# Editing a nanobody against a SWIM zinc finger protein

The starting design was a nanobody (VHH) of 122 residues, modelled against a mostly helical face of a SWIM zinc finger protein from Desulfallas thermosapovorans.

Target sequence, possibly a single domain: MLRRLLGKVDDGRFGRALAGMQAGWQWECKERKAGYVEGYVKHGSKQYMVVIERRGRGGTARCSCEDAVKRGVLCKHIAFAAMSELGLAAAARSAHRQLQVLGR

Starting nanobody: EVQLQASGGGFVQPGGSLRLSCAASGSLSSFIVVGWFRQAPGKEREFVSAIRLQSNGTSYYADSVKGRFTISRDNSKNTVYLQMNSLRAEDTATYYCAPILDAAFLRNPSYWGQGTQVTVSS

Backbone model:
């Protein structure tokens, strides 16, 4: 879902999402369940709602920012949220592997 | 699990060049984006450059290195390179390569591998 969604983000918006990581943007997940994630991308006093949903093998996403609403594109906030969720999933997999190793 | 290892640092005079290597233990295609970071003594780790691996390899650069540094990859060697030209004293730092996942990655020291030291001095 998330990797395929990120592959559809254009290079310019992807680059702006990377800039957001350095500018101290934060991802705050409000709800996570099978095939669905909802949360806010935050920077200073600004926040933008992002929803990502599974559609078949891929996903769809929306964001409350003007770029996403007016252009119907995968904006920098969606890219930032998707990368953040992949990072959380990778950390969870690493923790789970450690528990399996200890339980041998 | 595919890991990244930075190497190729050294001592160089101002105006000189150096090429760093970031070798993956497996396929580079397992990553979305790989980045170079650096940390000078007493300073925060800062972004240097990144290469997007899911696409045609678009490159991104910090303003301080743009035009002097070039990031590239060689898929046959599963390695990302950082060609550093016109080096300056302020480029002196330990350089790290890592997969870029999110901002929390940059704040977690357990994700920092060994870096490679670059020293630029007269």
């Amino acid at each position: 879902m998330l990797r395929r969604l990120l592959g559809k983000v254009d290079d310019g918006r992807f680059g702006r999402a990377l800039a957001g990581m350095q500018a101290g943007w934060q991802w705050e997940c409000k709800e996570r369940k099978a095939g669905y994630v909802e949360g806010y991308v935050k920077h200073g006093s600004k926040q933008y709602m992002v929803v990502i949903e599974r559609r078949g093998r891929g996903g769809t996403a929306r964001c409350s920012c003007e770029d996403a609403v007016k252009r119907g594109v995968l904006c920098k906030h969606i890219a930032f949220a998707a990368m953040s969720e992949l990072g959380l999933a990778a950390a969870a997999r690493s923790a789970h592997r450690q528990l399996q190793v200890l339980g041998r | 699990e595919v890991q990244l290892q930075a190497s190729g640092g050294g001592f160089v005079q101002p105006g000189g060049s150096l090429r760093l290597s970031c070798a993956a233990s497996g396929s580079l295609s397992s990553f979305i984006v790989v980045g170079w970071f650096r940390q000078a003594p007493g300073k925060e780790r800062e972004f240097v450059s990144a290469i997007r691996l899911q696409s045609n390899g678009t490159s991104y650069y910090a303003d301080s290195v743009k035009g002097r540094f070039t990031i590239s990859r060689d898929n046959s060697k599963n390695t990302v390179y950082l060609q550093m030209n016109s080096l300056r004293a302020e480029d002196t730092a330990t350089y790290y390569c890592a997969p870029i996942l999110d901002a929390a990655f940059l704040r977690n020291p357990s994700y920092w591998g060994q870096g490679t030291q670059v020293t630029v001095s007269s």

All structures and binding outcomes here were computed, and none was measured. Numbering runs sequentially along each chain and follows no antibody scheme.

In CDR1, S30 made a backbone hydrogen bond to target R3, while I32 and V33 lay against target F14. In CDR2, R52 formed a salt bridge with target D11, hydrogen-bonded to the target backbone at L6 and V9, and also leaned on F14. Framework Y60 covered target F14, G15 and L18. In CDR3, I100 through A103 reached target L18, M21, S84 and G87.

Each round edited the baseline, meaning the best design up to that point.

## Round 1: S29→T/V33→A/S55→D

Predicted affinity was lower with S29→T/V33→A/S55→D, so the start remained the baseline. A33 still met target F14, probably covering less of the ring. T29 grazed target R3 as serine had, D55 lost a faint contact with target D11, and binder Q54 lost its hydrogen bond to the target backbone.

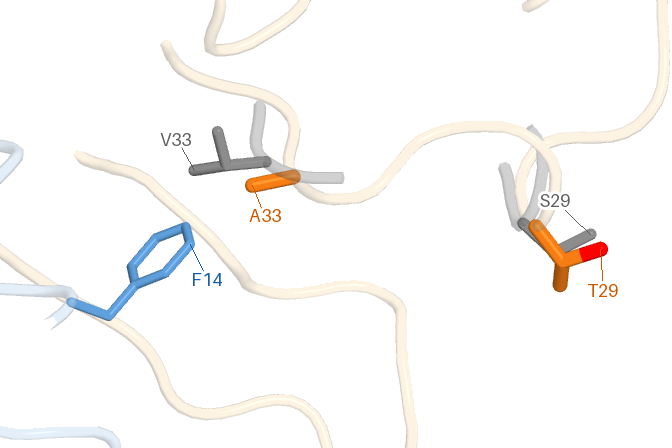
V33→A and S29→T are shown with target F14, with old side chains gray, new ones orange and target residues blue. Dashes in these pictures mark polar contacts in a single prediction; the text counts only contacts that most of the models share.

## Round 2: I100→V/A104→F

I100→V/A104→F raised predicted affinity, and both edits were kept. In CDR3, A104 had made no lasting contact, whereas F104 reached target M21 and Q22. V100 eased away from target L18, and binder L101 moved onto target M83 and L86. Burying the new ring plausibly helped, though the edits were not tested separately.

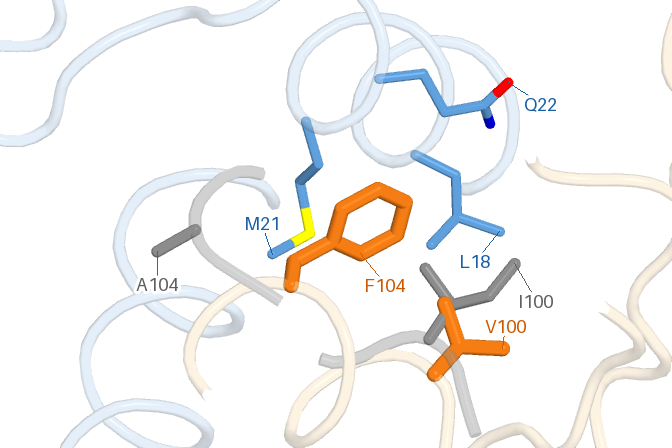
I100→V and A104→F appear beside target L18, M21 and Q22.

## Round 3: I32→V/L101→E/F105→A

With I32→V/L101→E/F105→A, predicted affinity was higher, and this became the baseline. V32 traded target F14 for L6. E101 kept target M83 and L86 and added G87, while A105 retained target G87 and L88 but released M21 and S84.

Binder F104 now sat between the helices, among target A17, L18, M21, F80, M83 and S84. Removing the neighbouring ring may have let it settle into this largely hydrophobic pocket.

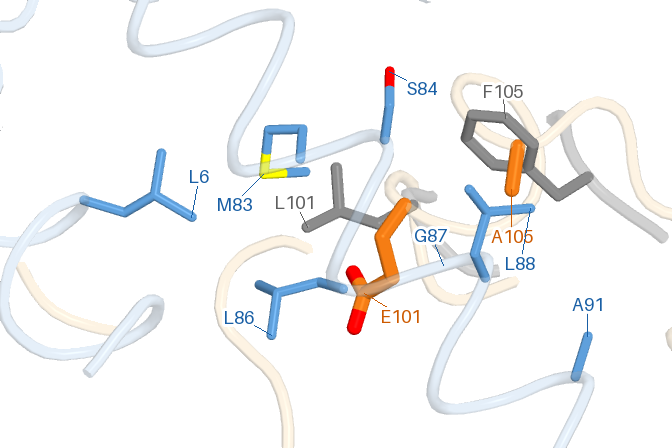
F105→A and L101→E are drawn with target M83, S84, L86, G87 and L88.

## Round 4: F31→W/F104→Y

F31→W/F104→Y gave much lower predicted affinity and was dropped. Y104 lay outside the pocket, against target L88 and A91, perhaps because its hydroxyl was costly to bury among nonpolar side chains. In CDR1, W31 lost a marginal contact with target R3, and S30 lost its hydrogen bond there.

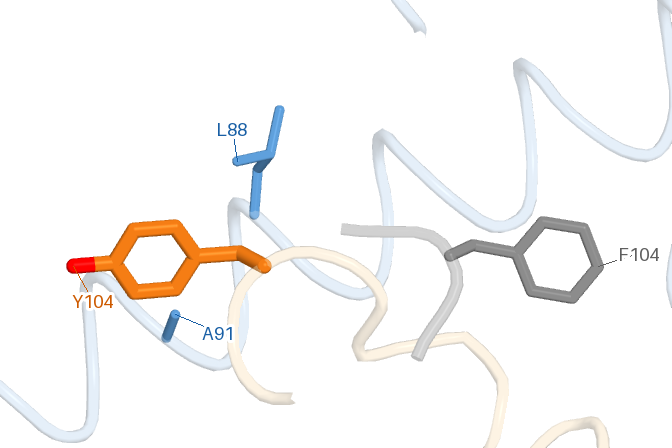
F104→Y is shown near target L88 and A91, with the old binder overlaid on the new pose.

## Round 5: S30→Y/E101→N

The baseline stood after S30→Y/E101→N, whose predicted affinity was lower. Y30 preserved the backbone hydrogen bond to target R3. The shorter N101 no longer reached target G87, and binder V33 and V100 both left target M83, suggesting a looser fit along that helix.

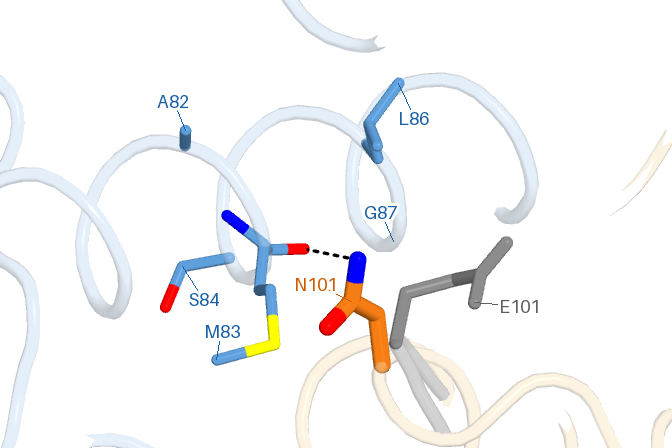
E101→N appears with target M83, L86 and G87.

## Round 6: Q54→S/V100→P/R107→N

Predicted affinity fell sharply with Q54→S/V100→P/R107→N, and none was kept. P100 contacted target L18 instead of M83, and binder S29 and S30 lost their backbone hydrogen bonds to target R3. Proline restricts the backbone and may have reshaped CDR3. S54 gave up only glancing contacts, and position 107 stayed off the target.

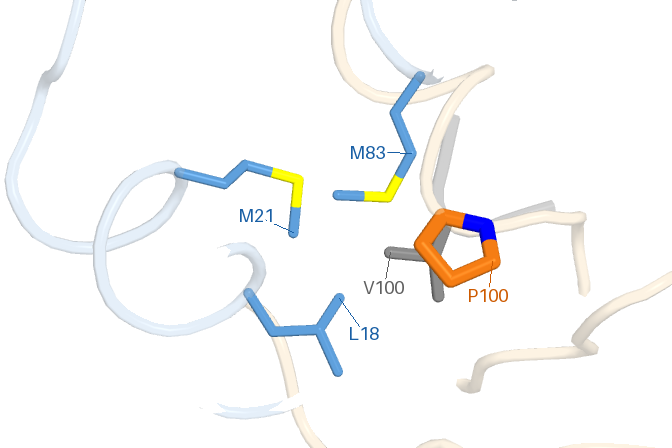
V100→P is drawn among target L18, M21 and M83.

## Round 7: F31→R/V33→L/R52→E

F31→R/V33→L/R52→E came out far lower in predicted affinity and was discarded. The complex could not be placed reliably, so its contacts were unknown. One reasonable suspect was E52, which put a negative charge where arginine had paired with target D11.

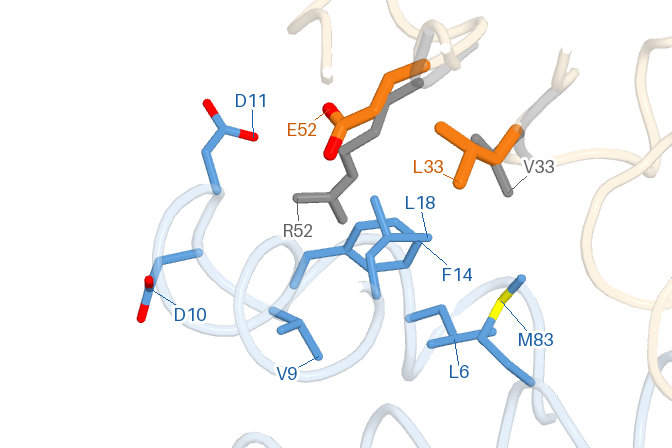
R52→E and V33→L are laid onto the earlier pose, near target L6, V9, D11, F14 and M83.

## Round 8: S30→V/S55→Y/A105→Q

S30→V/S55→Y/A105→Q lowered predicted affinity and was not adopted. A105 had rested against target G87 and L88, but the longer, polar Q105 only skimmed target G87 and A91. Glycine lets a partner approach a helix closely, which may suit alanine better. V30 kept its backbone hydrogen bond, and Y55 found no stable contact.

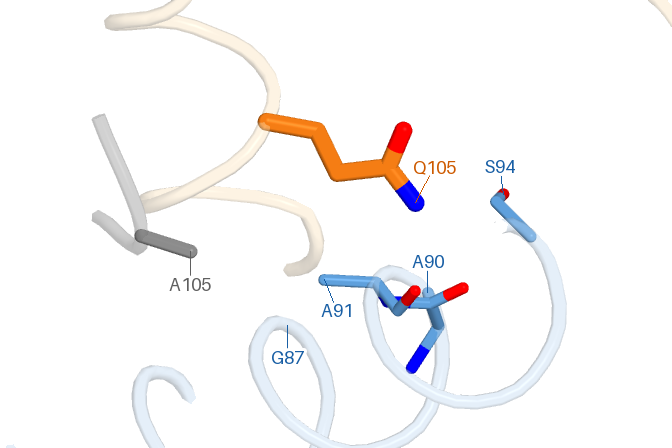
A105→Q is shown by target G87, A90, A91 and S94, with the old binder superimposed on the new pose.

## Round 9: F31→Y/R52→I

A large drop in predicted affinity ruled out F31→Y/R52→I. Y31 stayed peripheral. I52 touched target R3 and L6, but its hydrocarbon side chain could replace neither arginine's salt bridge nor its hydrogen bonds. The nanobody shifted and CDR1 lost its bonds to target R3, consistent with R52 helping to set the pose.

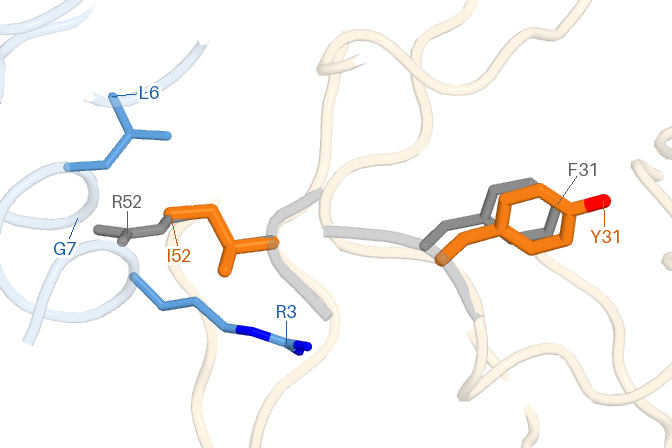
R52→I and F31→Y appear with target R3, L6 and G7, with the old binder placed on the new pose.

## Round 10: A103→I/A105→L

For A103→I/A105→L, predicted affinity was lower, and both alanines stayed. I103 met target M21 just as alanine had. L105 moved from target G87 and L88 to A91, while binder V33 and V100 came off target M83. The added bulk may have displaced the loop.

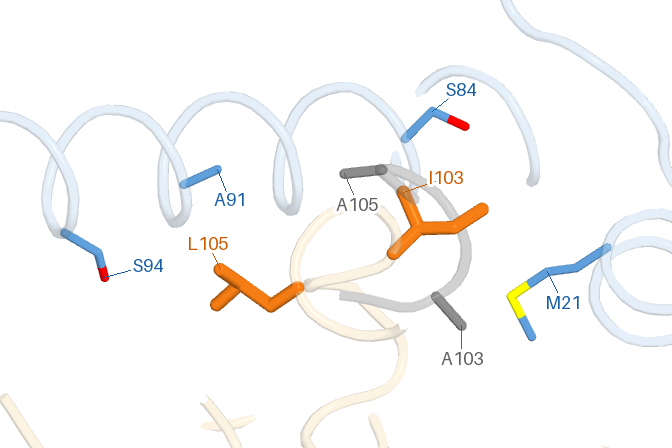
A105→L and A103→I are shown with target M21, S84, A91 and S94, with the old binder overlaid on the new pose.

## Round 11: S30→F/R52→M/A105→N

S30→F/R52→M/A105→N left predicted affinity far below the baseline and was set aside. In a shifted pose, neither M52 nor N105 held a contact, and F30 merely brushed target R93 instead of bonding to R3. Methionine has much of arginine's length but none of its charge or side-chain donors, which probably contributed.

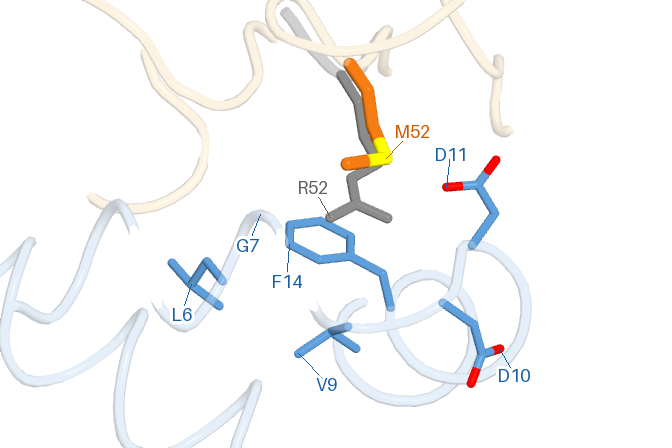
R52→M is drawn with target L6, V9, D11 and F14.

## Round 12: V33→I/T58→R/Y111→R

Predicted affinity was higher with V33→I/T58→R/Y111→R, and all three were carried forward. I33 kept target F14 and M83 and added L18, so its extra carbon plausibly filled a hydrophobic gap.

The arginines were harder to explain. R58 lay against target D11 without threonine's hydrogen bond, and R111, replacing a tyrosine with no regular contact, sat near the like-charged target R93. Being kept did not show that either helped.

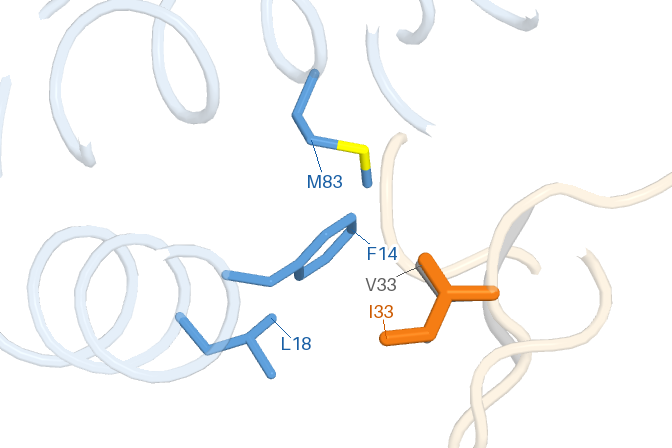
V33→I appears among target F14, L18 and M83.

## Round 13: I33→V/A105→F

Restoring two starting residues through I33→V/A105→F made predicted affinity much lower, so the baseline held. V33 lost target L18 and M83. F105 reached the same target residues as alanine, G87 and L88, while binder F104 lost target A17. The adjacent rings may have crowded each other.

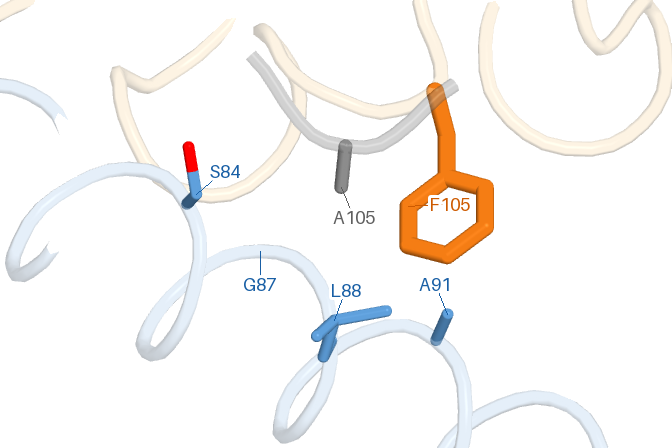
A105→F is shown beside target S84, G87, L88 and A91.

## Round 14: E101→M/R111→V

E101→M/R111→V was rejected with far lower predicted affinity. M101 held target M83 but lost L86 and G87, and binder I33 slipped off target L18 and M83. V111 removed the like-charge pairing with target R93, but any benefit was apparently outweighed by poorer packing.

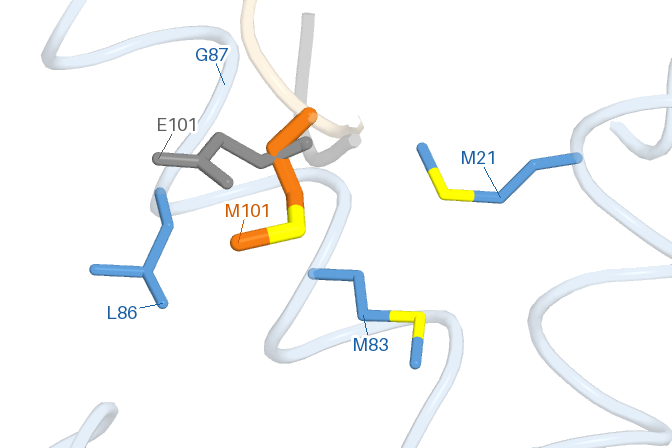
E101→M is drawn with target M21, M83, L86 and G87.

## Round 15: R58→I/F104→A/R111→Y

Predicted affinity dropped steeply with R58→I/F104→A/R111→Y, leaving the baseline unchanged. A104 lost all of the ring's contacts, and emptying that pocket was a likely cost. I58 still lay against target D11, while Y111 only grazed target A90 and S94.

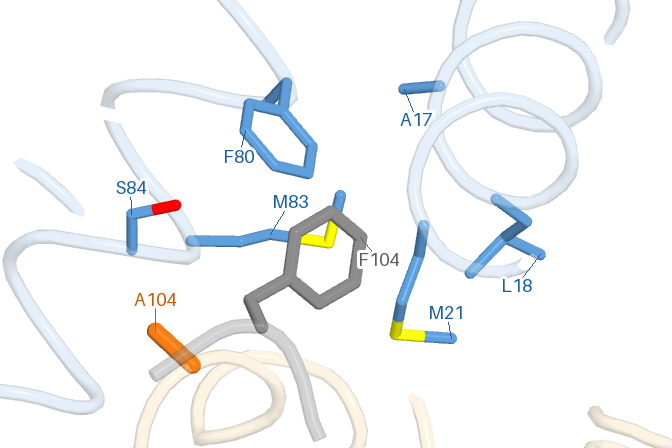
F104→A appears among target A17, L18, M21, F80, M83 and S84.

## Round 16: V32→Y/E101→W/F104→M

V32→Y/E101→W/F104→M also had much lower predicted affinity and went no further. M104 reached target M21, F80 and M83 but missed A17, L18 and S84, suggesting that a flexible chain filled the pocket less well than a ring. W101 kept glutamate's partners, but Y32 retained only target R3, and the pose moved.

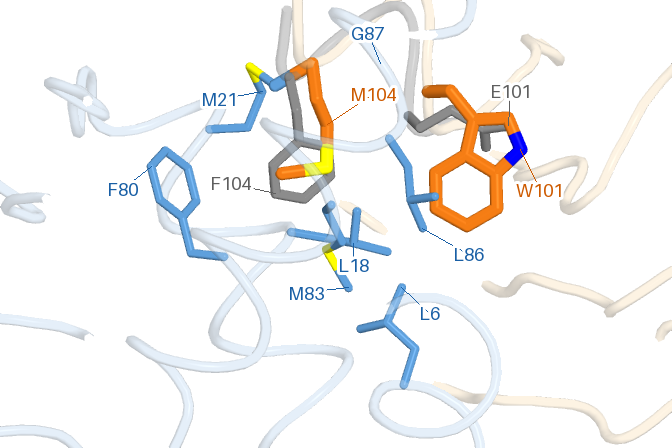
F104→M and E101→W are shown with target L18, M21, F80, M83, L86 and G87.

## Round 17: I33→V/R58→K/F104→A

With I33→V/R58→K/F104→A, predicted affinity was lower, and the edits were dropped. V33 kept only target F14, A104 just brushed target S84, and K58 stayed against target D11. Lost hydrophobic packing probably mattered, though the contacts did not explain why the penalty was milder than in rounds 13 and 15.

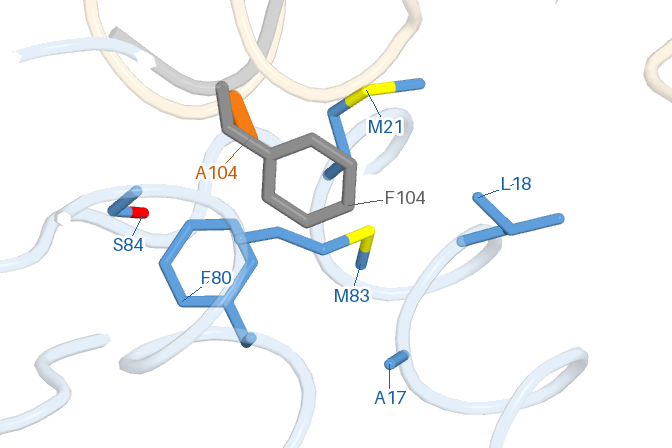
F104→A is drawn beside target A17, L18, M21, F80, M83 and S84.

## Round 18: I33→E/F104→W

I33→E/F104→W sent predicted affinity far lower and was not kept. No trustworthy pose emerged. Judging from the baseline, E33 would have put a charge against target F14, L18 and M83, and W104 may have been too large for the pocket.

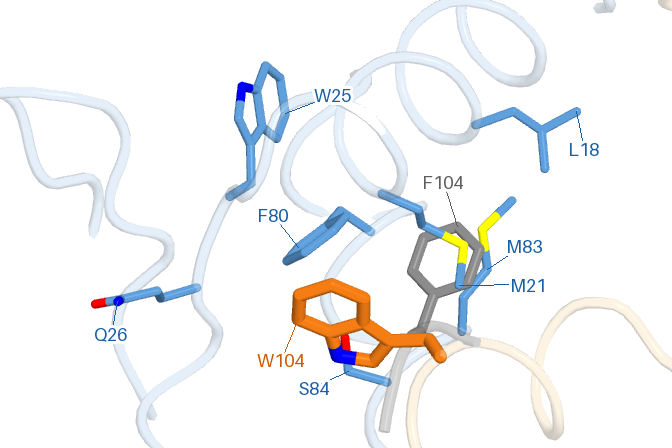
F104→W is shown with target L18, M21, W25, F80 and M83.

## The resulting design

The best design came from round 12, with a confidently modelled interface and far higher predicted affinity than the start. It carried I32→V/V33→I/T58→R/I100→V/L101→E/A104→F/F105→A/Y111→R.

Final nanobody: EVQLQASGGGFVQPGGSLRLSCAASGSLSSFVIVGWFRQAPGKEREFVSAIRLQSNGRSYYADSVKGRFTISRDNSKNTVYLQMNSLRAEDTATYYCAPVEDAFALRNPSRWGQGTQVTVSS

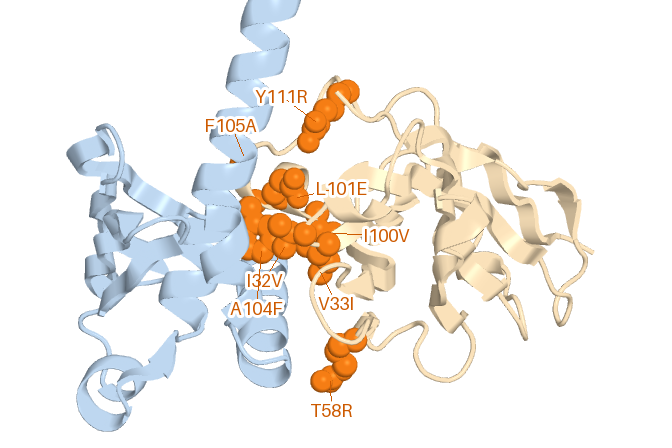
The whole final complex is shown with the target pale blue, the binder pale orange and side chains that differ from the start as orange spheres.

## What this target wants from a binder

Every round combined edits, so preferences at single positions remain inferences. The predictions favored a closely fitted hydrophobic centre, with binder F104 in the pocket around target L18, M21, F80 and M83, and binder I33 spanning target F14, L18 and M83. Alongside, they favored a small A105 against target G87 and L88, and compact valines at binder positions 32 and 100. E101 along target M83, L86 and G87 was also preferred, although no salt bridge explained it.

At the polar edge, the predictions favored keeping binder R52 paired with target D11 and the nearby backbone, supported by framework Y60 and by CDR1 backbone hydrogen bonds to target R3. They disfavored designs that replaced binder R52 or F104, enlarged A105, put proline at position 100, or made position 33 smaller or charged.